# A minibinder for the pyruvate dehydrogenase E1 component

A phenylalanine sits midway along a short strand in the pyruvate dehydrogenase E1 component from Actinomycetes, and that strand and a leucine-rich helix form the site for a 76-residue minibinder. All structures and binding outcomes here come from computation, and none has been measured.

Target sequence: MTSWEPAFAQDLEWTLLEALRELADPHGDSAYFRLTTRPVAQELAAVPEDPLLRERRREQVIAGGYRLSARPAAEDEVTLVGAGAIMTEVITAAARLESLGVRAGIVCLSSASKVFRSVQERGRVGQSRRSAIADELFPAAHPAPLVTVLDGHPHTLAFLAGVRGDRTRNLGVTEFGQASSVSQAHALHGIDTDSIVSAALDLVGR

Starting binder: MDDDDDDDDWDITLKRVGDKIVLRVEQYDDDDDSPDELKEIVLKLDDDGELKIVGPEEFYVKDLEDLREFLRFIFS

The predicted pose of the binder on its target:
Amino acid sequence: MTSWEPAFAQDLEWTLLEALRELADPHGDSAYFRLTTRPVAQELAAVPEDPLLRERRREQVIAGGYRLSARPAAEDEVTLVGAGAIMTEVITAAARLESLGVRAGIVCLSSASKVFRSVQERGRVGQSRRSAIADELFPAAHPAPLVTVLDGHPHTLAFLAGVRGDRTRNLGVTEFGQASSVSQAHALHGIDTDSIVSAALDLVGR
Amino acid sequence: MDDDDDDDDWDITLKRVGDKIVLRVEQYDDDDDSPDELKEIVLKLDDDGELKIVGPEEFYVKDLEDLREFLRFIFS
């Protein structure tokens, strides 16, 4: 089973079409999507208008994720990783870190399971050219501490620490919370902008 | 703030059952009771390998624009 948690409407459309394409094969994997109806500003996806760049984004989304930051990975002092609607908090946190002089990369995951599979395929005989998404998102030549953020259990992304041996903070939800708004729920569970910035600053030693 | 539709979680499952693809949409409100099942949509591969909705109106899903129209139908 392939798990999907797309953050933006364009990512959802691409991943649903890919899931349907996979099921055209009688032996294709089933798919599971977790979505929220909360409005998310679609401009935050920064989907390229150029057709070639747009097609490259589509390929990354169906492979498991993409980088949103304008900076190349080599410049990251810390990398923020999220999936789903929580990406609004992640993107806001990155902007705050930049204003504080910390170079923060942004990785948006569409599928934790596909990225995990990419990591699993690395050591197998017959190589893994098609499963290189983890190497693209987290290049070994440019390690940086990671903050992972999910509106879900933090164990889901804990495997990322093993990709490069990075120092990692996994933020997520471990208890059923009582909150009257989305922002109060994010603050209660420690996955809001302030919590993400705090975790990143701790990792970089500021 | 309140627990209206903006706060709901939706689970979508796609599974192959024989020559059909079953798309199941489940919606959960802030209540942790049984989920409200909104839609179960069956797609079938025709003899040309094209997907269509099994129902009173034919709807083919061949490309991204077809999928967008299908999604608008589901979430309308």
């Amino acid at each position: 089973m392939t798990s999907w948690e797309p953050a933006f409407a364009q990512d959802l459309e691409w991943t649903l079409l890919e899931a349907l394409r996979e099921l055209a094969d009688p032996h294709g994997d089933s798919a599971y999507f977790r979505l929220t109806t909360r409005p998310v500003a679609q401009e935050l996806a920064a989907v390229p208008e150029d057709p070639l760049l747009r097609e490259r984004r589509r390929e990354q989304v169906i492979a498991g994720g993409y980088r949103l930051s304008a900076r190349p990975a080599a410049e990251d002092e810390v990398t923020l990783v999220g999936a789903g609607a929580i990406m609004t908090e992640v993107i806001t946190a990155a902007a705050r870190l930049e204003s504080l002089g910390v170079r923060a990369g942004i990785v948006c995951l569409s599928s934790a399971s596909k990225v995990f599979r990419s990591v699993q395929e690395r050591g197998r005989v017959g190589q893994s050219r098609r499963s290189a998404i983890a190497d693209e998102l987290f290049p070994a030549a440019h390690p940086a501490p990671l903050v992972t953020v999910l509106d879900g259990h933090p164990h889901t992304l804990a495997f990322l620490a093993g990709v490069r041996g990075d120092r990692t903070r996994n933020l997520g939800v471990t208890e059923f919370g009582q909150a009257s708004s989305v922002s109060q729920a994010h603050a209660l569970h420690g996955i809001d902008t302030d919590s993400i910035v705090s975790a990143a600053l701790d990792l970089v030693g500021r | 703030m309140d627990d209206d539709d903006d706060d709901d979680d939706w689970d979508i499952t796609l599974k192959r059952v024989g020559d059909k693809i079953v798309l199941r949409v489940e919606q959960y409100d802030d209540d942790d009771d049984s989920p409200d099942e909104l839609k179960e949509i069956v797609l079938k591969l025709d003899d040309d390998g094209e997907l269509k909705i099994v129902g009173p109106e034919e709807f083919y899903v061949k490309d991204l624009e077809d999928l967008r129209e299908f999604l608008r139908f589901i979430f309308s």

At the start, the binder's first strand pairs with the target strand: binder W10, I12 and L14 make backbone hydrogen bonds with target L35, F33 and A31. The binder's helix rests against target E13, L16 and L17. Each mutant is made from, and compared with, the best design so far, called the template.

## The helix and the paired strand

Is L67A likely to be harmful to binding?

Prediction: No, likely neutral. On the binder's helix, L67 rests against target E13 and L17, whereas alanine keeps no lasting contact. That packing seems dispensable in the starting design, which remains the template.

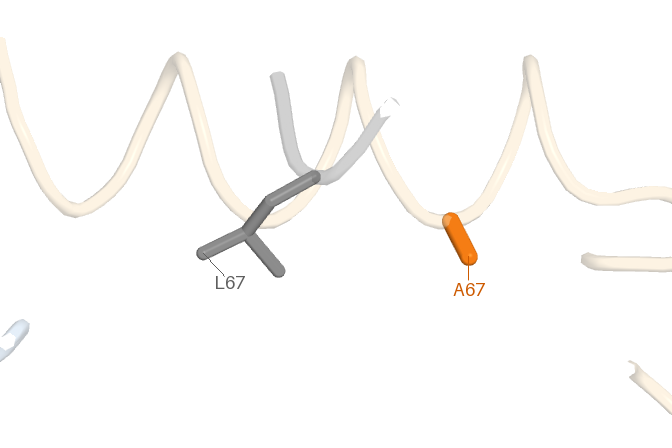
L67A, with the old binder overlaid on the new pose, the old side chain gray and the new one orange; target residues, blue in close-ups, are too distant to be drawn here. Dashes in these pictures mark polar contacts in a single prediction; a bond that most other predictions lack is treated as absent in the text.

True or false: relative to the template, W10V would favor binding to the target.

Prediction: True. Both residues keep the backbone pairing with target L35, but tryptophan leans on target T37 while valine packs against L35 itself. Branched next to the backbone, valine suits a strand and may fit this hydrophobic neighbor better.

Elsewhere, binder D6 and D8 gain backbone hydrogen bonds to target T37, binder L45 meets target A24, and binder D9 loses its salt bridge with target R34. W10V joins the template.

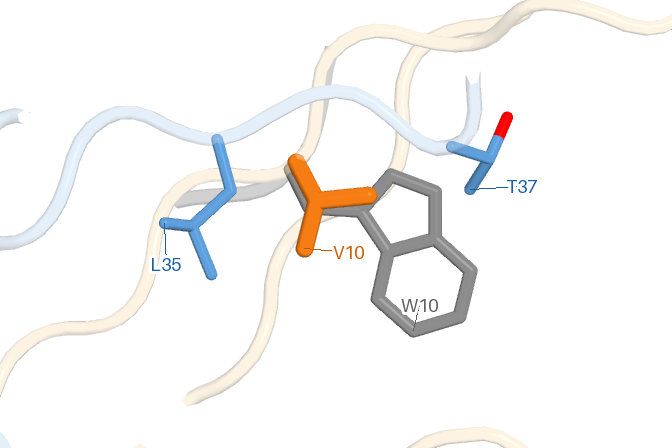
W10V beside target L35 and T37.

## The acidic N-terminal loop and outlying positions

Is the D4E/D8R mutant predicted to bind the target more strongly?

Prediction: No, it appears comparable. Binder D4 lies against target S181 and V182 and hydrogen-bonds to the V182 backbone, all of which the longer glutamate gives up. Binder R8 keeps the backbone bonds to target T36 and T37 and adds packing against T37. The template is unchanged.

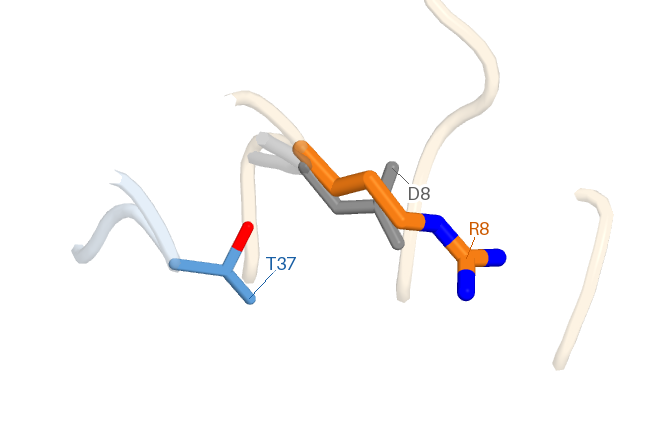
D8R next to target T37.

Would D8R alone be preferred over the template for engaging the target?

Prediction: No; neither is expected to bind better. Arginine makes the same bonds to target T36 and T37 as aspartate. They run through the binder's backbone, which probably explains why reversing the charge matters so little. The template keeps D8.

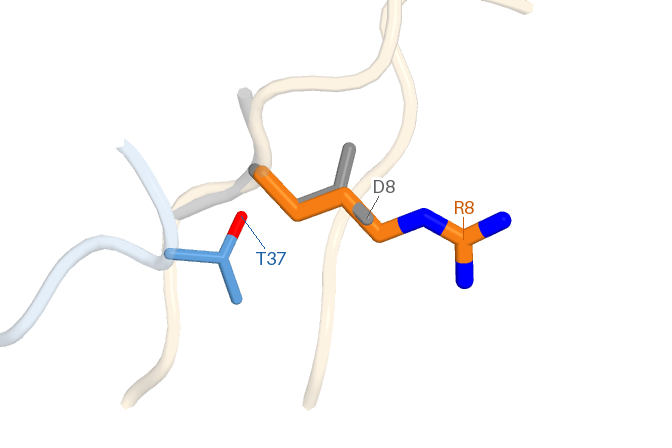
D8R as a single mutation, with target T37.

Is D4H/D8L likely to harm binding?

Prediction: No, likely neutral. Binder H4 only grazes target V182, losing the aspartate's hydrogen bond and packing. Binder L8 preserves the backbone bonds and rests against target T37, so this position appears to tolerate a hydrophobic side chain too. Neither mutation is kept.

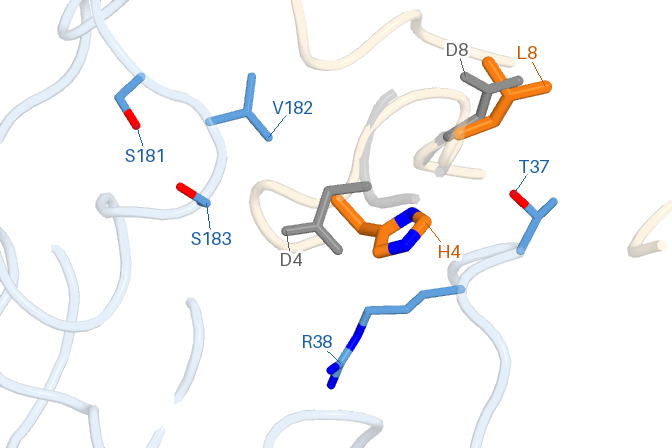
D4H/D8L among target T37, R38, S181 and V182.

True or false: D5E/L67F would favor binding relative to the template.

Prediction: False; binding would be essentially unaffected. Binder D5 just brushes target S180, while E5 packs against and hydrogen-bonds to target S181. On the binder's helix, F67 loses the leucine's contacts with target E13, L16 and L17. The gain and loss may cancel, or both may be minor, and the template stands.

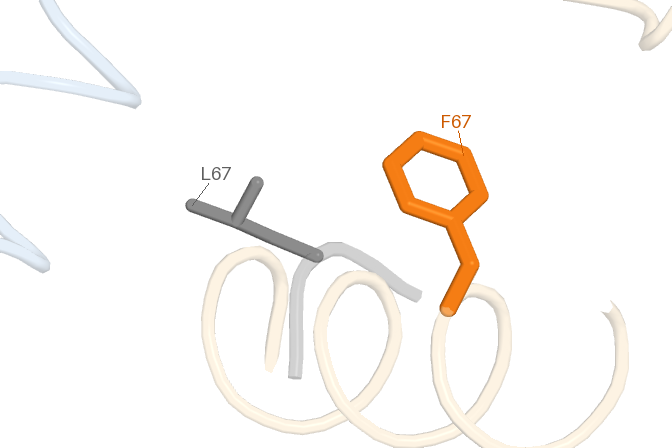
L67F, with the old binder overlaid on the new pose and no target residue near enough to draw.

Is D7W/L45N predicted to bind the target more strongly?

Prediction: No, it appears comparable. Binder W7 lies against target R38 and V182, as the much smaller aspartate does. On the binder's third strand, polar N45 drops the leucine's contact with target A24. Binder D6 also loses its bond to target T37, and binder F75 leaves target L35. The pair is set aside.

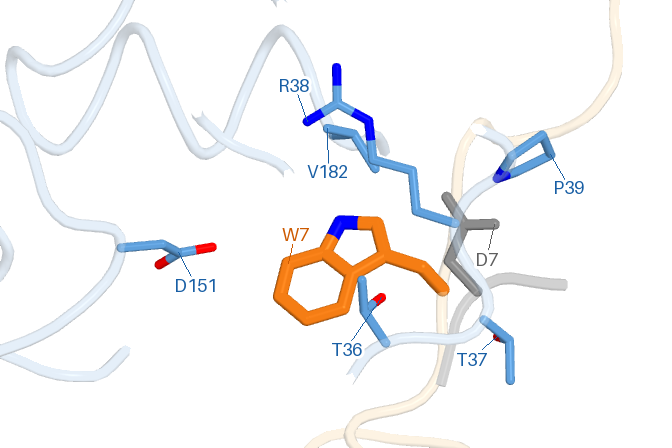
D7W with nearby target residues, including T37, R38 and V182.

Would D7N/D11E be preferred over the template for engaging the target?

Prediction: No; the two are expected to bind alike. Binder N7 lets go of target R38 and V182. In the paired strand, binder E11 retains the aspartate's hydrogen bond and packing with target Y32, so either acid can reach the tyrosine. At target T37, packing from binder D8 appears and the bond from binder D6 disappears. The template stays.

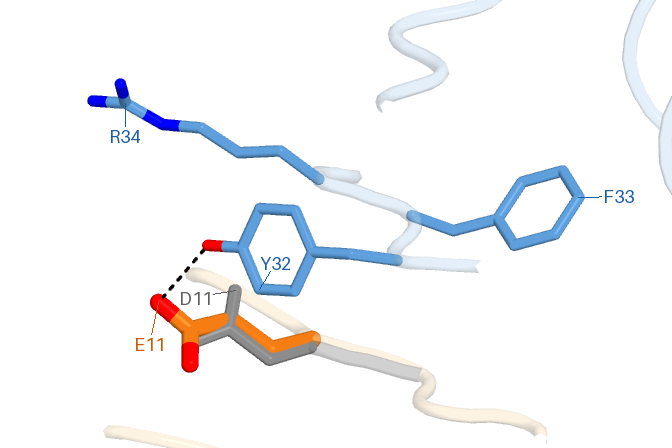
D11E opposite target Y32, F33 and R34.

Is D7Y/D31H likely to be harmful to binding?

Prediction: No, likely neutral. Binder Y7 keeps target R38 and V182 as neighbors and adds T37. In another binder loop, H31 loses a faint contact with target A179. Binder D6 no longer bonds to target T37, and binder L45 leaves target A24. Again a mutant with an aromatic ring at position 7 shows no net gain and is not carried forward.

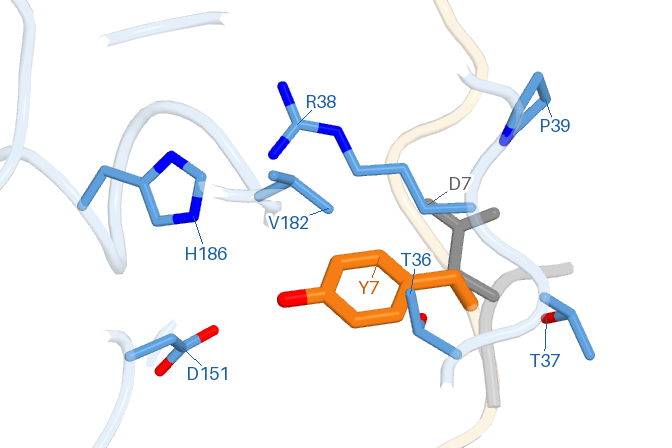
D7Y with surrounding target residues, including T37, R38 and V182.

## The helix against target E13

True or false: relative to the template, L64D/L67V would favor binding.

Prediction: True. Binder L64 lies against target E13, whereas D64 hydrogen-bonds to target W14, whose ring NH is a natural partner for a carboxylate. Binder V67, though smaller than leucine, still reaches target E13, L16 and L17.

Binder L43 also meets target L20, the backbone of binder K62 bonds to target R21, and binder D8 packs against target T37. The binder may be seated better along the target helix, but neither mutation can be credited alone. Both join W10V in the template.

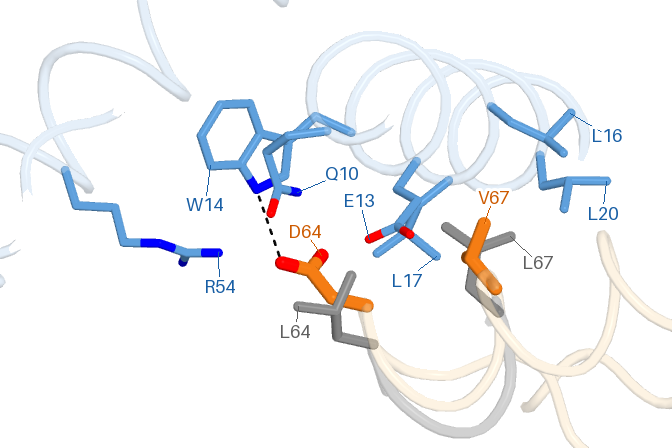
L64D/L67V facing target residues that include E13, W14, L16 and L17.

Is T13L/R68Y predicted to bind the target more strongly?

Prediction: No, it appears to bind far more weakly. Binder R68 packs against target E13 and forms a salt bridge with it, while uncharged Y68 merely grazes target A9. Binder position 13, in the paired strand, makes only glancing contact as either residue. Binder L43, K62 and D64 also lose their links to target L20, R21 and W14.

The missing salt bridge is a plausible cause, although replacing a strand-favoring threonine may contribute. The template keeps T13 and R68.

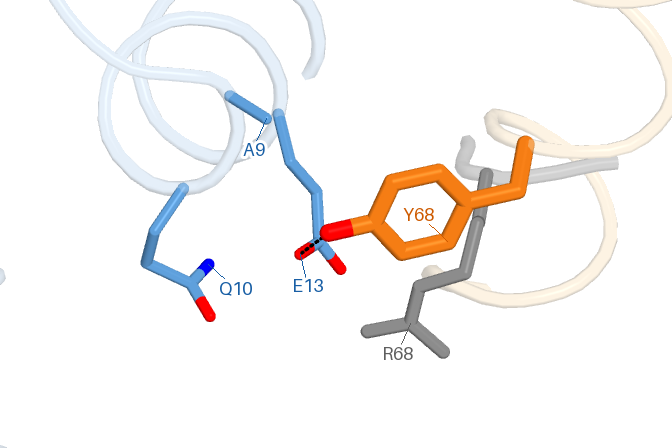
R68Y near target A9, Q10 and E13.

## The N-terminal loop and the sheet

Would D3M/D11E be preferred over the template for engaging the target?

Prediction: Yes, it is expected to bind better. Binder D3 has no lasting contact, but the longer, nonpolar methionine settles against target S180. Binder E11 again preserves the interactions with target Y32.

The neutral result for D7N/D11E makes methionine a tempting explanation, but that mutant has a different partner mutation and template, so the credit cannot be divided. Both mutations enter the template.

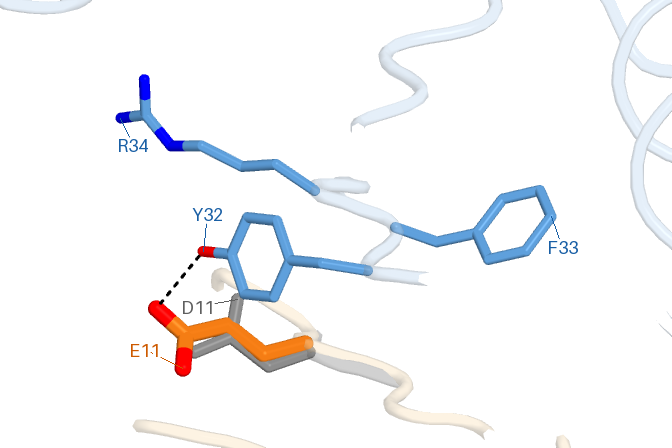
D11E alongside target Y32, F33 and R34.

Is D5K/L51I likely to be harmful to binding?

Prediction: Yes, likely harmful. Binder D5 has no persistent contact, while K5 makes a backbone hydrogen bond to target T37, as binder D7 now does. On the binder's fourth strand, I51 touches target L20 just as leucine does, but binder L43 loses its contact with that residue.

Binder D64 gains a hydrogen bond to target Q10 while coming close to the like charge of target E13. Poorer packing around L20 or this repulsion could be responsible, and neither mutation is isolated. The template is unchanged.

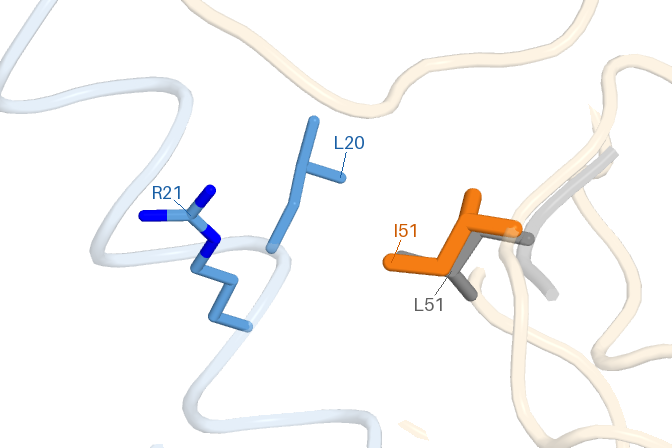
L51I beside target L20 and R21.

True or false: M1I/D8R would favor binding relative to the template.

Prediction: False; binding would be about the same. Unlike binder M1, I1 reaches the hydrophobic target residues L12 and L35. Binder R8 reproduces the aspartate's contacts with target T36 and T37, and binder D7 leaves target V182. Binder D64 again bonds to target Q10 and approaches target E13, so that arrangement need not mean weaker predicted binding. Neither mutation is kept.

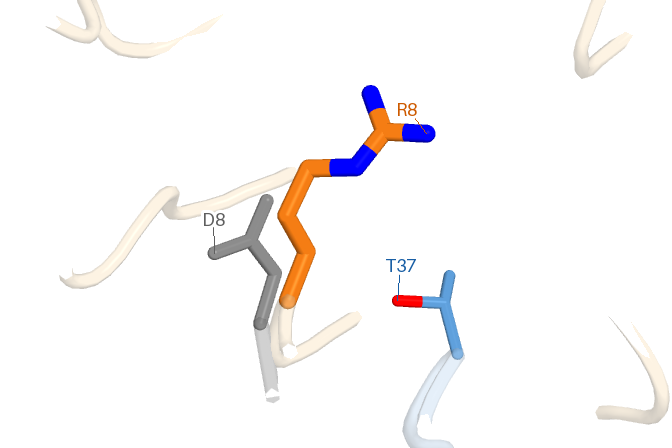
D8R with target T37.

Is D6L/L23I predicted to bind the target more strongly?

Prediction: No, it appears to bind far more weakly. Both binder positions only skim the target: position 6 shifts from target T37 to V182, and position 23, on the second strand, from target L16 to L20. These faint contacts do not explain so large a drop.

The effect may be indirect. Binder L14 loses its packing against target A19 and L23, and binder D7 leaves target V182, although binder F70 gains target L16. Isoleucine's different branching might disturb the binder's sheet, but D6L cannot be excluded. The template stands.

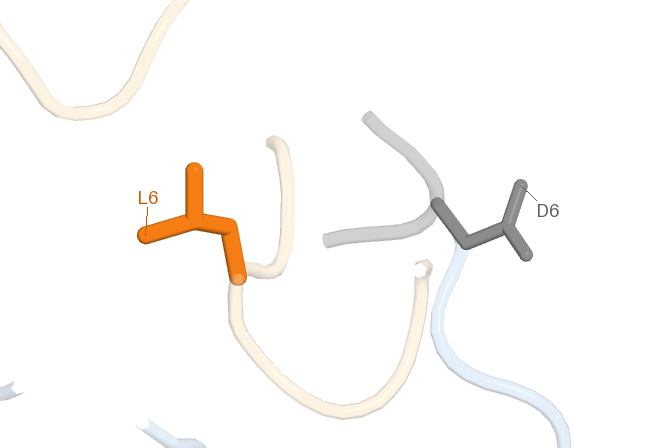
D6L, with the old binder overlaid on the new pose and no target residue within drawing range.

## The whole interface

The best design carries D3M/W10V/D11E/L64D/L67V. It is predicted to bind far better than the starting design, and its interface is modelled with confidence.

Final binder: MDMDDDDDDVEITLKRVGDKIVLRVEQYDDDDDSPDELKEIVLKLDDDGELKIVGPEEFYVKDDEDVREFLRFIFS

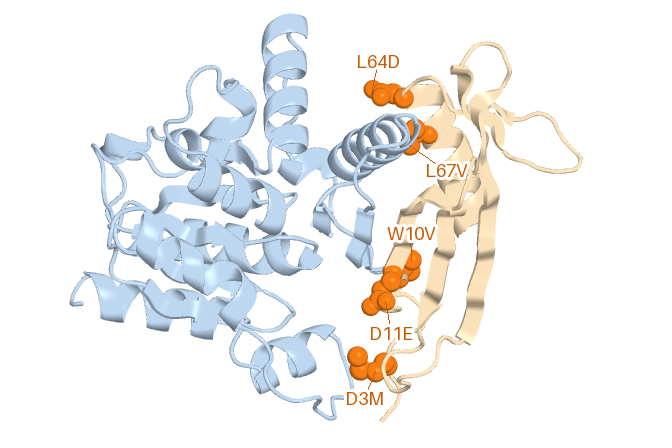
The final complex, with the target pale blue, the binder pale orange and the side chains that differ from the start as orange spheres.

The predictions favor a binder strand that pairs with target A31, F33 and L35 and carries hydrophobic side chains at positions 10, 12 and 14. Valine is preferred to tryptophan at 10, and an acid at 11 engages target Y32. Binder L14, I21, L43, L45 and L51 cover the nonpolar face of the target helix, while binder R16 bonds to the backbone at its end, though most of these positions are untested by mutation.

On the binder's helix, the favored arrangement has arginine at 68 against target E13, aspartate at 64 toward target W14, and aliphatic residues at 67 and 71. In the binder's loop, position 8 holds target T36 and T37 through its backbone and accepts varied side chains, and methionine at 3 is favored together with E11.

The combinations to avoid are T13L/R68Y, D6L/L23I and, less severely, D5K/L51I. Each loses packing along the target helix, and the predictions favor preserving that packing and the salt bridge to target E13 over simply adding loop contacts.